# Designing a minibinder against a Shewanella Fur family regulator

Target, a Fur family transcriptional regulator from Shewanella (possibly a single domain): MTEVEQLLHQYHIKPTRKRVAVLDILTRSNQRHFTAEQLYLQLQTVGFDTGLATVYRVLNDFSSAGLLRRNQLIQGKAYYELADEQPHMHLIDIHQGEILEIQNDALVTQLLSTVQQMGYAIVDVQLNIYVKPQEQPPATVKY

Starting design, a 64-residue minibinder: MEFSFTERLDDDITVRVTAVQIGEDFWRLTVELTYKDGSISIVIFTLRAPFRSVEDLRRFFDRD

The site includes a helical stretch of the target carrying L52, A53, Y56, R57 and N60, with the D49–G51 loop leading into it. Nearby lie target K18, E37 and Y40 in helices, R70 and Y80 in strands, and Q72, G76 and K77 in loops. The binder covers this surface with four strands, a helix and a C-terminal loop.

All structures and binding effects here are computed, and only experiments could confirm them. Every mutation is in the binder, and each mutant is built on the best design so far and compared with it.

## The C-terminal loop and strand 4

R63K changes a C-terminal loop arginine that forms a salt bridge with target D49, lies against T50 and G51, and hydrogen bonds to their backbone. Predicted affinity is essentially unchanged. Lysine keeps the salt bridge and the backbone bond to G51 but gives up the T50 contacts, suggesting that these are dispensable. Arginine stays.

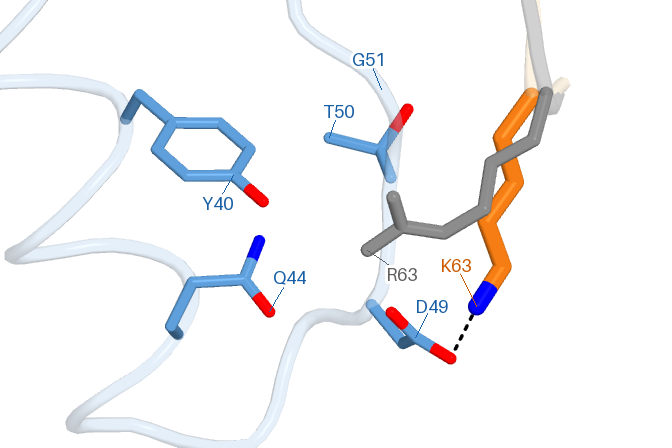
R63K beside target Y40, Q44, D49, T50 and G51, with the old side chain gray, the new one orange and target residues blue. Each close-up shows one of several predicted models, with close polar atoms joined by dashes; the text goes by what most predictions agree on, which may be fewer bonds.

Next door, D64S removes an aspartate that pairs with target K18. The mutant is predicted to bind about as well and is not kept. Serine only grazes K18, while binder R63 picks up a hydrogen bond to target Q44. A salt bridge at a flexible chain end may be worth little.

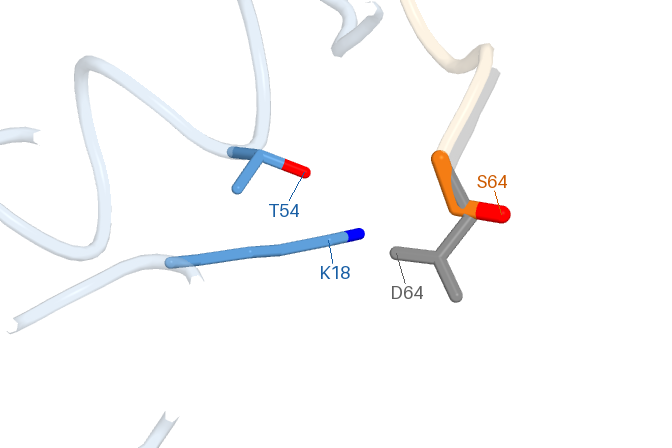
D64S with target K18 and T54.

I40L alters a strand 4 residue whose backbone hydrogen bonds to target Q72. The modelled interaction holds steady. Leucine makes the same bond, as expected for a main-chain contact, and isoleucine remains.

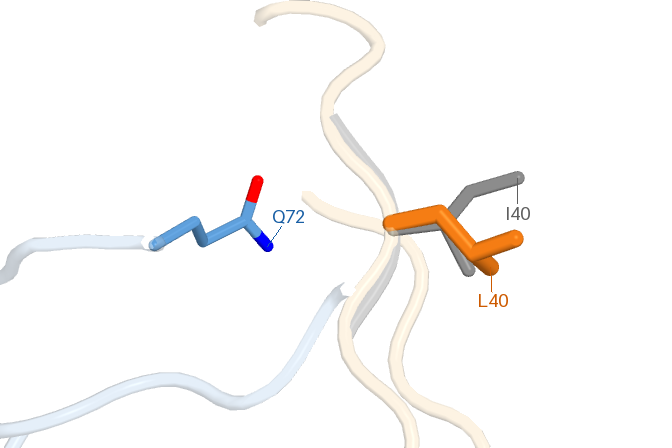
I40L with target Q72.

## Around target Y56, K18 and R70

One mutant combines L9F in strand 1 with V31E in strand 3. Binder L9 rests on target A53, Y56 and R57, with a backbone hydrogen bond to R57, and binder V31 also touches Y56. Predicted affinity falls steeply, and the pair is discarded. The binder can no longer be placed reliably on the target. A bulky ring may crowd this patch, or glutamate may bury a charge, but the two effects cannot be separated.

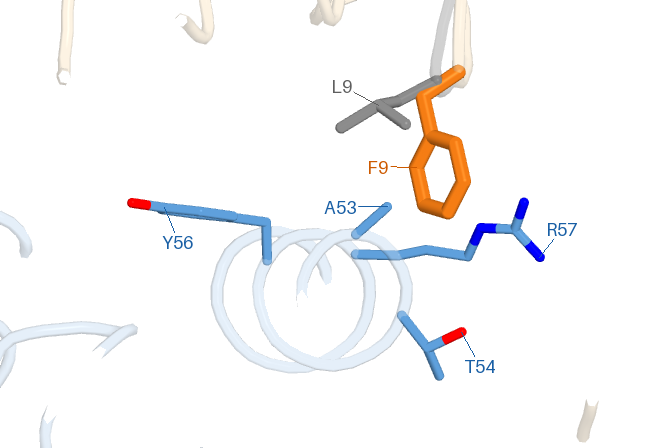
L9F with target A53, T54, Y56 and R57.

I42V shortens a strand 4 side chain whose backbone pairs with that of target G76. The change is computed to be neutral and is left out. The backbone bond persists, so the extra carbon of isoleucine seems to contribute little.

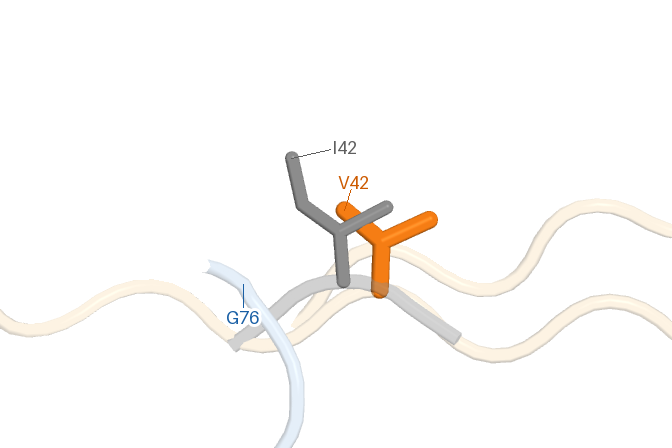
I42V with target G76.

D64N swaps the aspartate paired with target K18 for its uncharged amide. Predicted affinity stays level, and D64 is retained. Asparagine merely brushes K18 and its surroundings, which supports the idea that this salt bridge is optional.

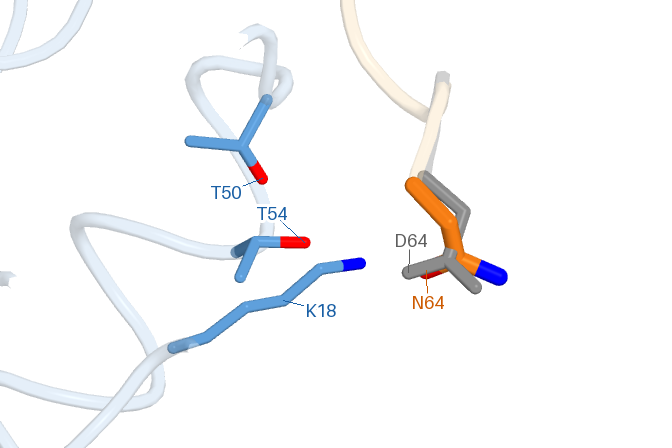
D64N with target K18, T50 and T54.

Y35E replaces a strand 3 tyrosine that lies against target R70 and hydrogen bonds to target Y80. This mutant is predicted to bind worse and is dropped. Glutamate forms a salt bridge with R70 but loses the Y80 bond. Elsewhere, binder S41 bonds to target Q72 and binder F60 meets target L52. These gains apparently cannot replace a ring set against the flat end of an arginine.

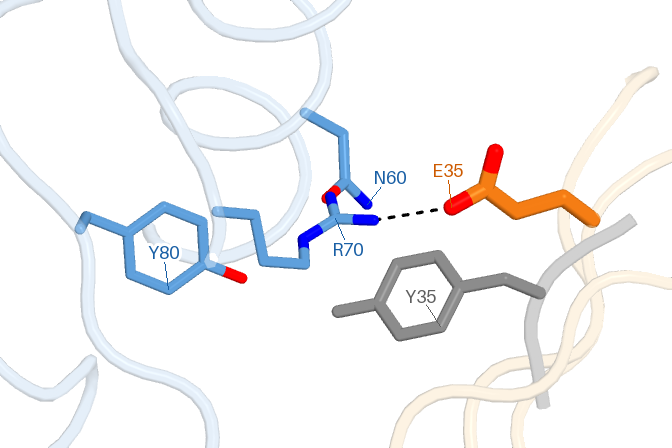
Y35E with target N60, R70 and Y80.

## The binder's helix and strand 3

F60W enlarges a helix residue that only skims target Y40, G51 and L52. The modelled interaction gets stronger, making this the best design so far. Tryptophan settles against Y40 and L52. Its larger ring probably covers nonpolar surface that phenylalanine cannot quite reach.

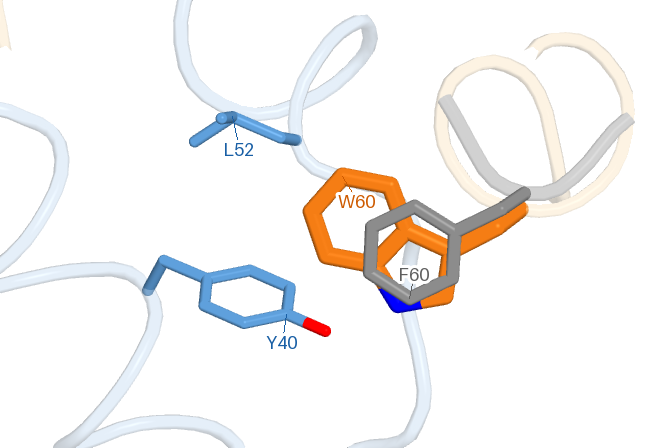
F60W with target Y40 and L52.

Y35E is then combined with F61I. Binder Y35 contacts target R70 and Y80, while F61, in the helix, sits against target L52, A53 and Y56 and bonds to the backbone of L52 and A53. The pair is computed to be strongly unfavorable and is rejected. No dependable binding arrangement emerges. Losing the F61 ring may add to the cost already seen for Y35E, though F61I is not tested alone.

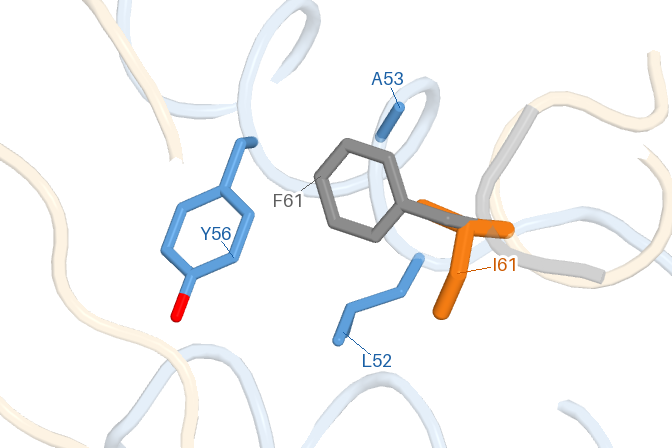
F61I with target L52, A53 and Y56.

Y35N puts a short amide in place of the tyrosine touching target R70 and Y80. The mutant is predicted to bind much worse, so tyrosine stays. Asparagine still touches R70 but makes no bond to Y80. Binder E7 and S41 gain polar contacts with target R57 and R70 respectively, and binder D10 loses its bond to target N60. The missing ring is a likely cause, though the contacts do not explain the size of the drop.

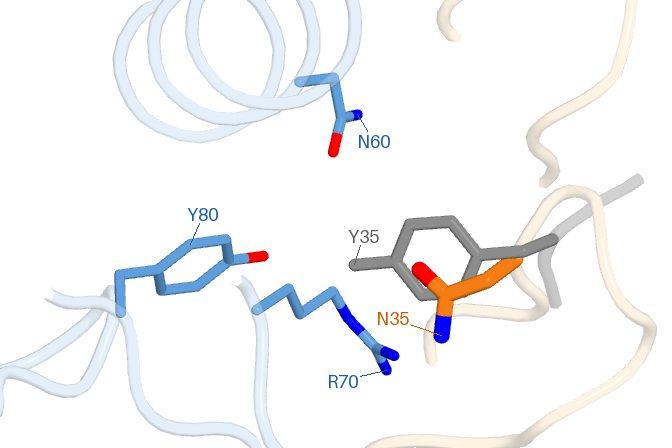
Y35N with target N60, R70 and Y80.

Y35A trims the same tyrosine, with its contacts to target R70 and Y80, down to a methyl group. Predicted affinity falls, and the mutation is not adopted. Alanine hardly reaches R70. A salt bridge from binder E7 to target R57 and a contact from binder S41 to target A78 appear too little to compensate.

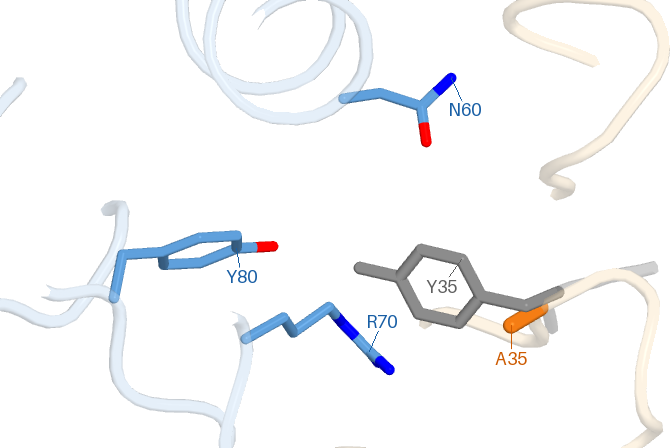
Y35A with target N60, R70 and Y80.

Y35R places a long, positive side chain where tyrosine meets target R70 and Y80. The modelled interaction gets weaker, and Y35 remains. Arginine hydrogen bonds to target N60 and Y80 and lies against R70, but brings like charges together. Since a bond to Y80 is not enough, the feature missing from all these replacements is plausibly the neutral aromatic ring.

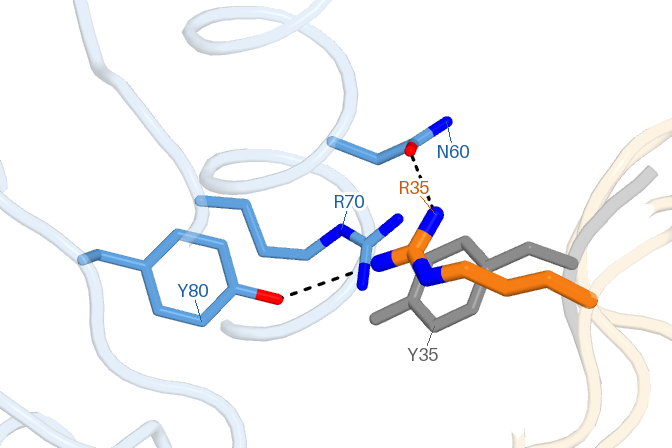
Y35R with target N60, R70 and Y80.

## Strands 1 and 4 and the loops

I42T introduces a hydroxyl at the strand 4 position that pairs with the backbone of target G76. The mutation is computed to be favorable and joins W60 in the best design so far. The backbone bond is unchanged, so the contacts do not explain the gain. Because similarly shaped valine is neutral, polarity may matter more than size here.

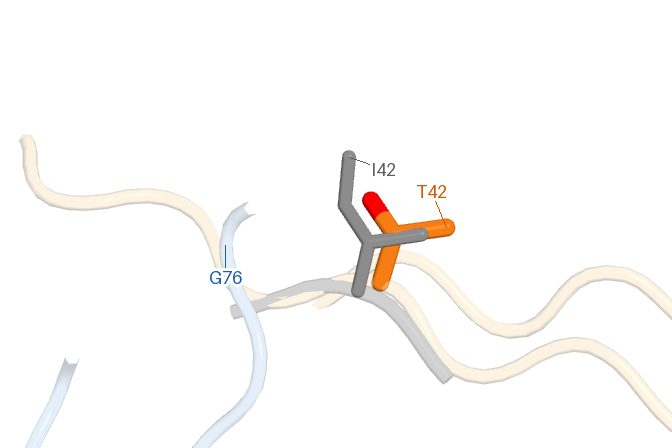
I42T with target G76.

R63N shortens the loop arginine, which by now hydrogen bonds to target Y40 as well as engaging D49, T50 and G51. Predicted affinity falls, and arginine is kept. Asparagine still touches T50 and bonds to G51, and binder D64 gains a backbone bond to target K18. However, the Y40 bond is lost and the D49 salt bridge becomes a neutral hydrogen bond. Given that lysine is tolerated, a long, positive side chain is probably what counts.

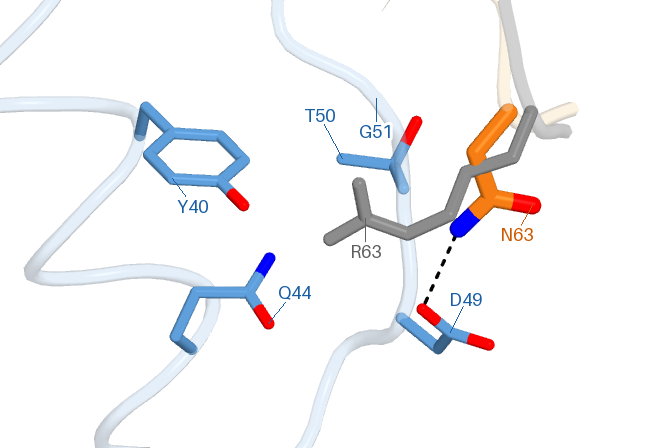
R63N with target Y40, Q44, D49, T50 and G51.

S39E and V43D together add acids to strand 4. Binder S39 makes only glancing contact with target R70 and Q72, and binder V43 leans on target E37. The mutant is predicted to bind better, and both mutations enter the best design so far. E39 forms a salt bridge with R70 and lies along Q72, hydrogen bonding to it. D43 bonds to target Y56 and pairs with target K77. Matching these positive target residues is a likely benefit, but neither mutation can be credited alone.

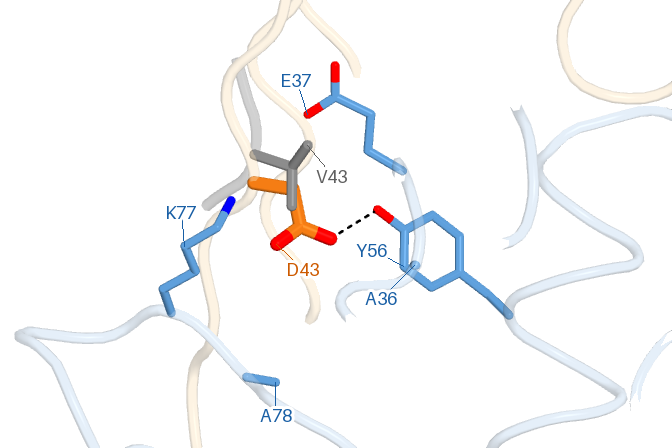
V43D with target A36, E37, Y56, K77 and A78.

D10V removes a strand 1 aspartate that sits near the like charge of target D61. Predicted affinity hardly moves, so D10 stays. Valine has little contact with target R57 and N60. Binder F45 gains contact with target A36 and Y40, while binder R63 no longer rests against Y40. Any repulsion from D61 seems mild.

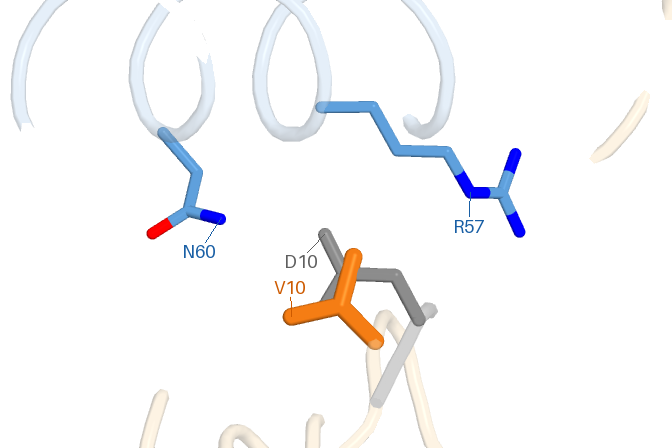
D10V with target R57 and N60.

S41T adds a methyl group to a strand 4 serine in light contact with target Q72, G76 and A78. The modelled interaction is about as strong as before, and serine is retained. Threonine fits against Q72 and A78, but the added surface may be too small to matter.

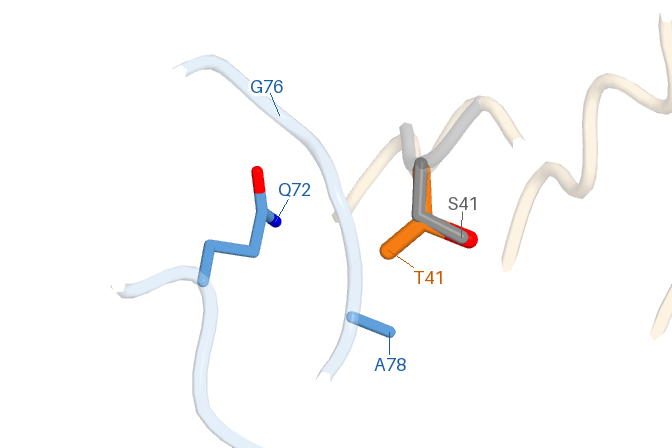
S41T with target Q72, G76 and A78.

D12N is paired with R63K. Binder D12, in a loop, scarcely touches target N60 and S64, while R63 engages target Y40, D49, T50 and G51. The combination is computed to be neutral and is not carried forward. N12 lies against N60 and hydrogen bonds to it. K63 keeps the D49 salt bridge and G51 backbone bond but loses Y40 and T50. Both mutations may be harmless, or their effects may cancel.

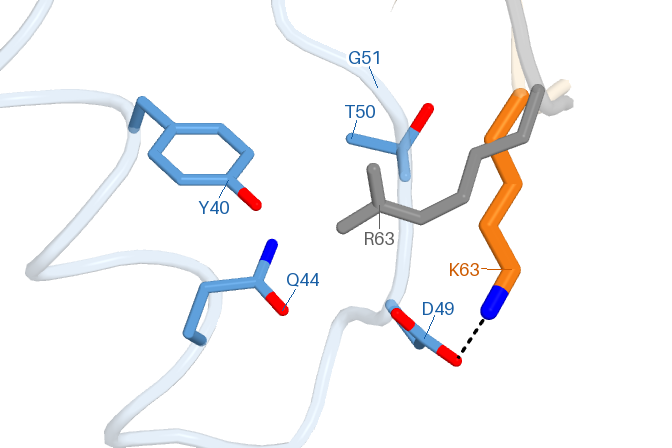
R63K with target Y40, Q44, D49, T50 and G51.

## The whole interface

The best design overall carries S39E, I42T, V43D and F60W, and is predicted to bind far better than the starting design, with a confidently modelled interface.

Final design: MEFSFTERLDDDITVRVTAVQIGEDFWRLTVELTYKDGEISTDIFTLRAPFRSVEDLRRWFDRD

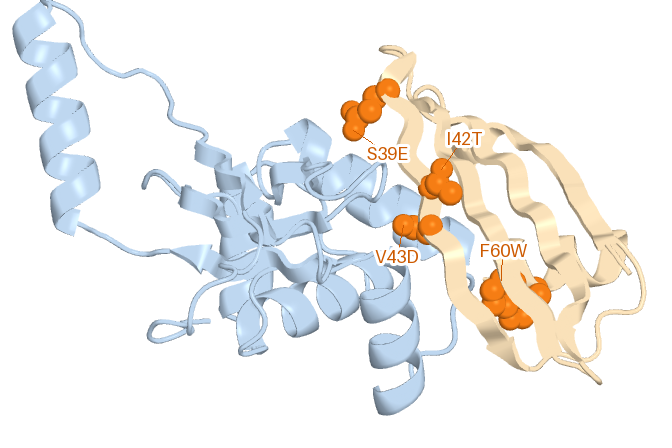
The final complex, with the target pale blue, the binder pale orange and side chains that differ from the start as orange spheres.

The predictions favor a nonpolar center over target L52, A53 and Y56, supplied by binder L9, V31, L33, F45 and F61, with tryptophan at 60 extending it to target Y40. They favor tyrosine at binder 35, against target R70 and Y80, and arginine or lysine at 63, facing target D49. Along strand 4, whose backbone bonds to target Q72 and G76, they favor threonine at 42 and the acids at 39 and 43, tested only together, opposite target R70 and K77. Binder positions 10, 40, 41 and 64 tolerate the substitutions tried.

The changes to avoid, by these predictions, are replacing the Y35 ring with a small or charged side chain, putting a short neutral residue at 63, and the pairs L9F with V31E and Y35E with F61I. A new salt bridge or hydrogen bond seems most useful when the existing aromatic contacts stay intact.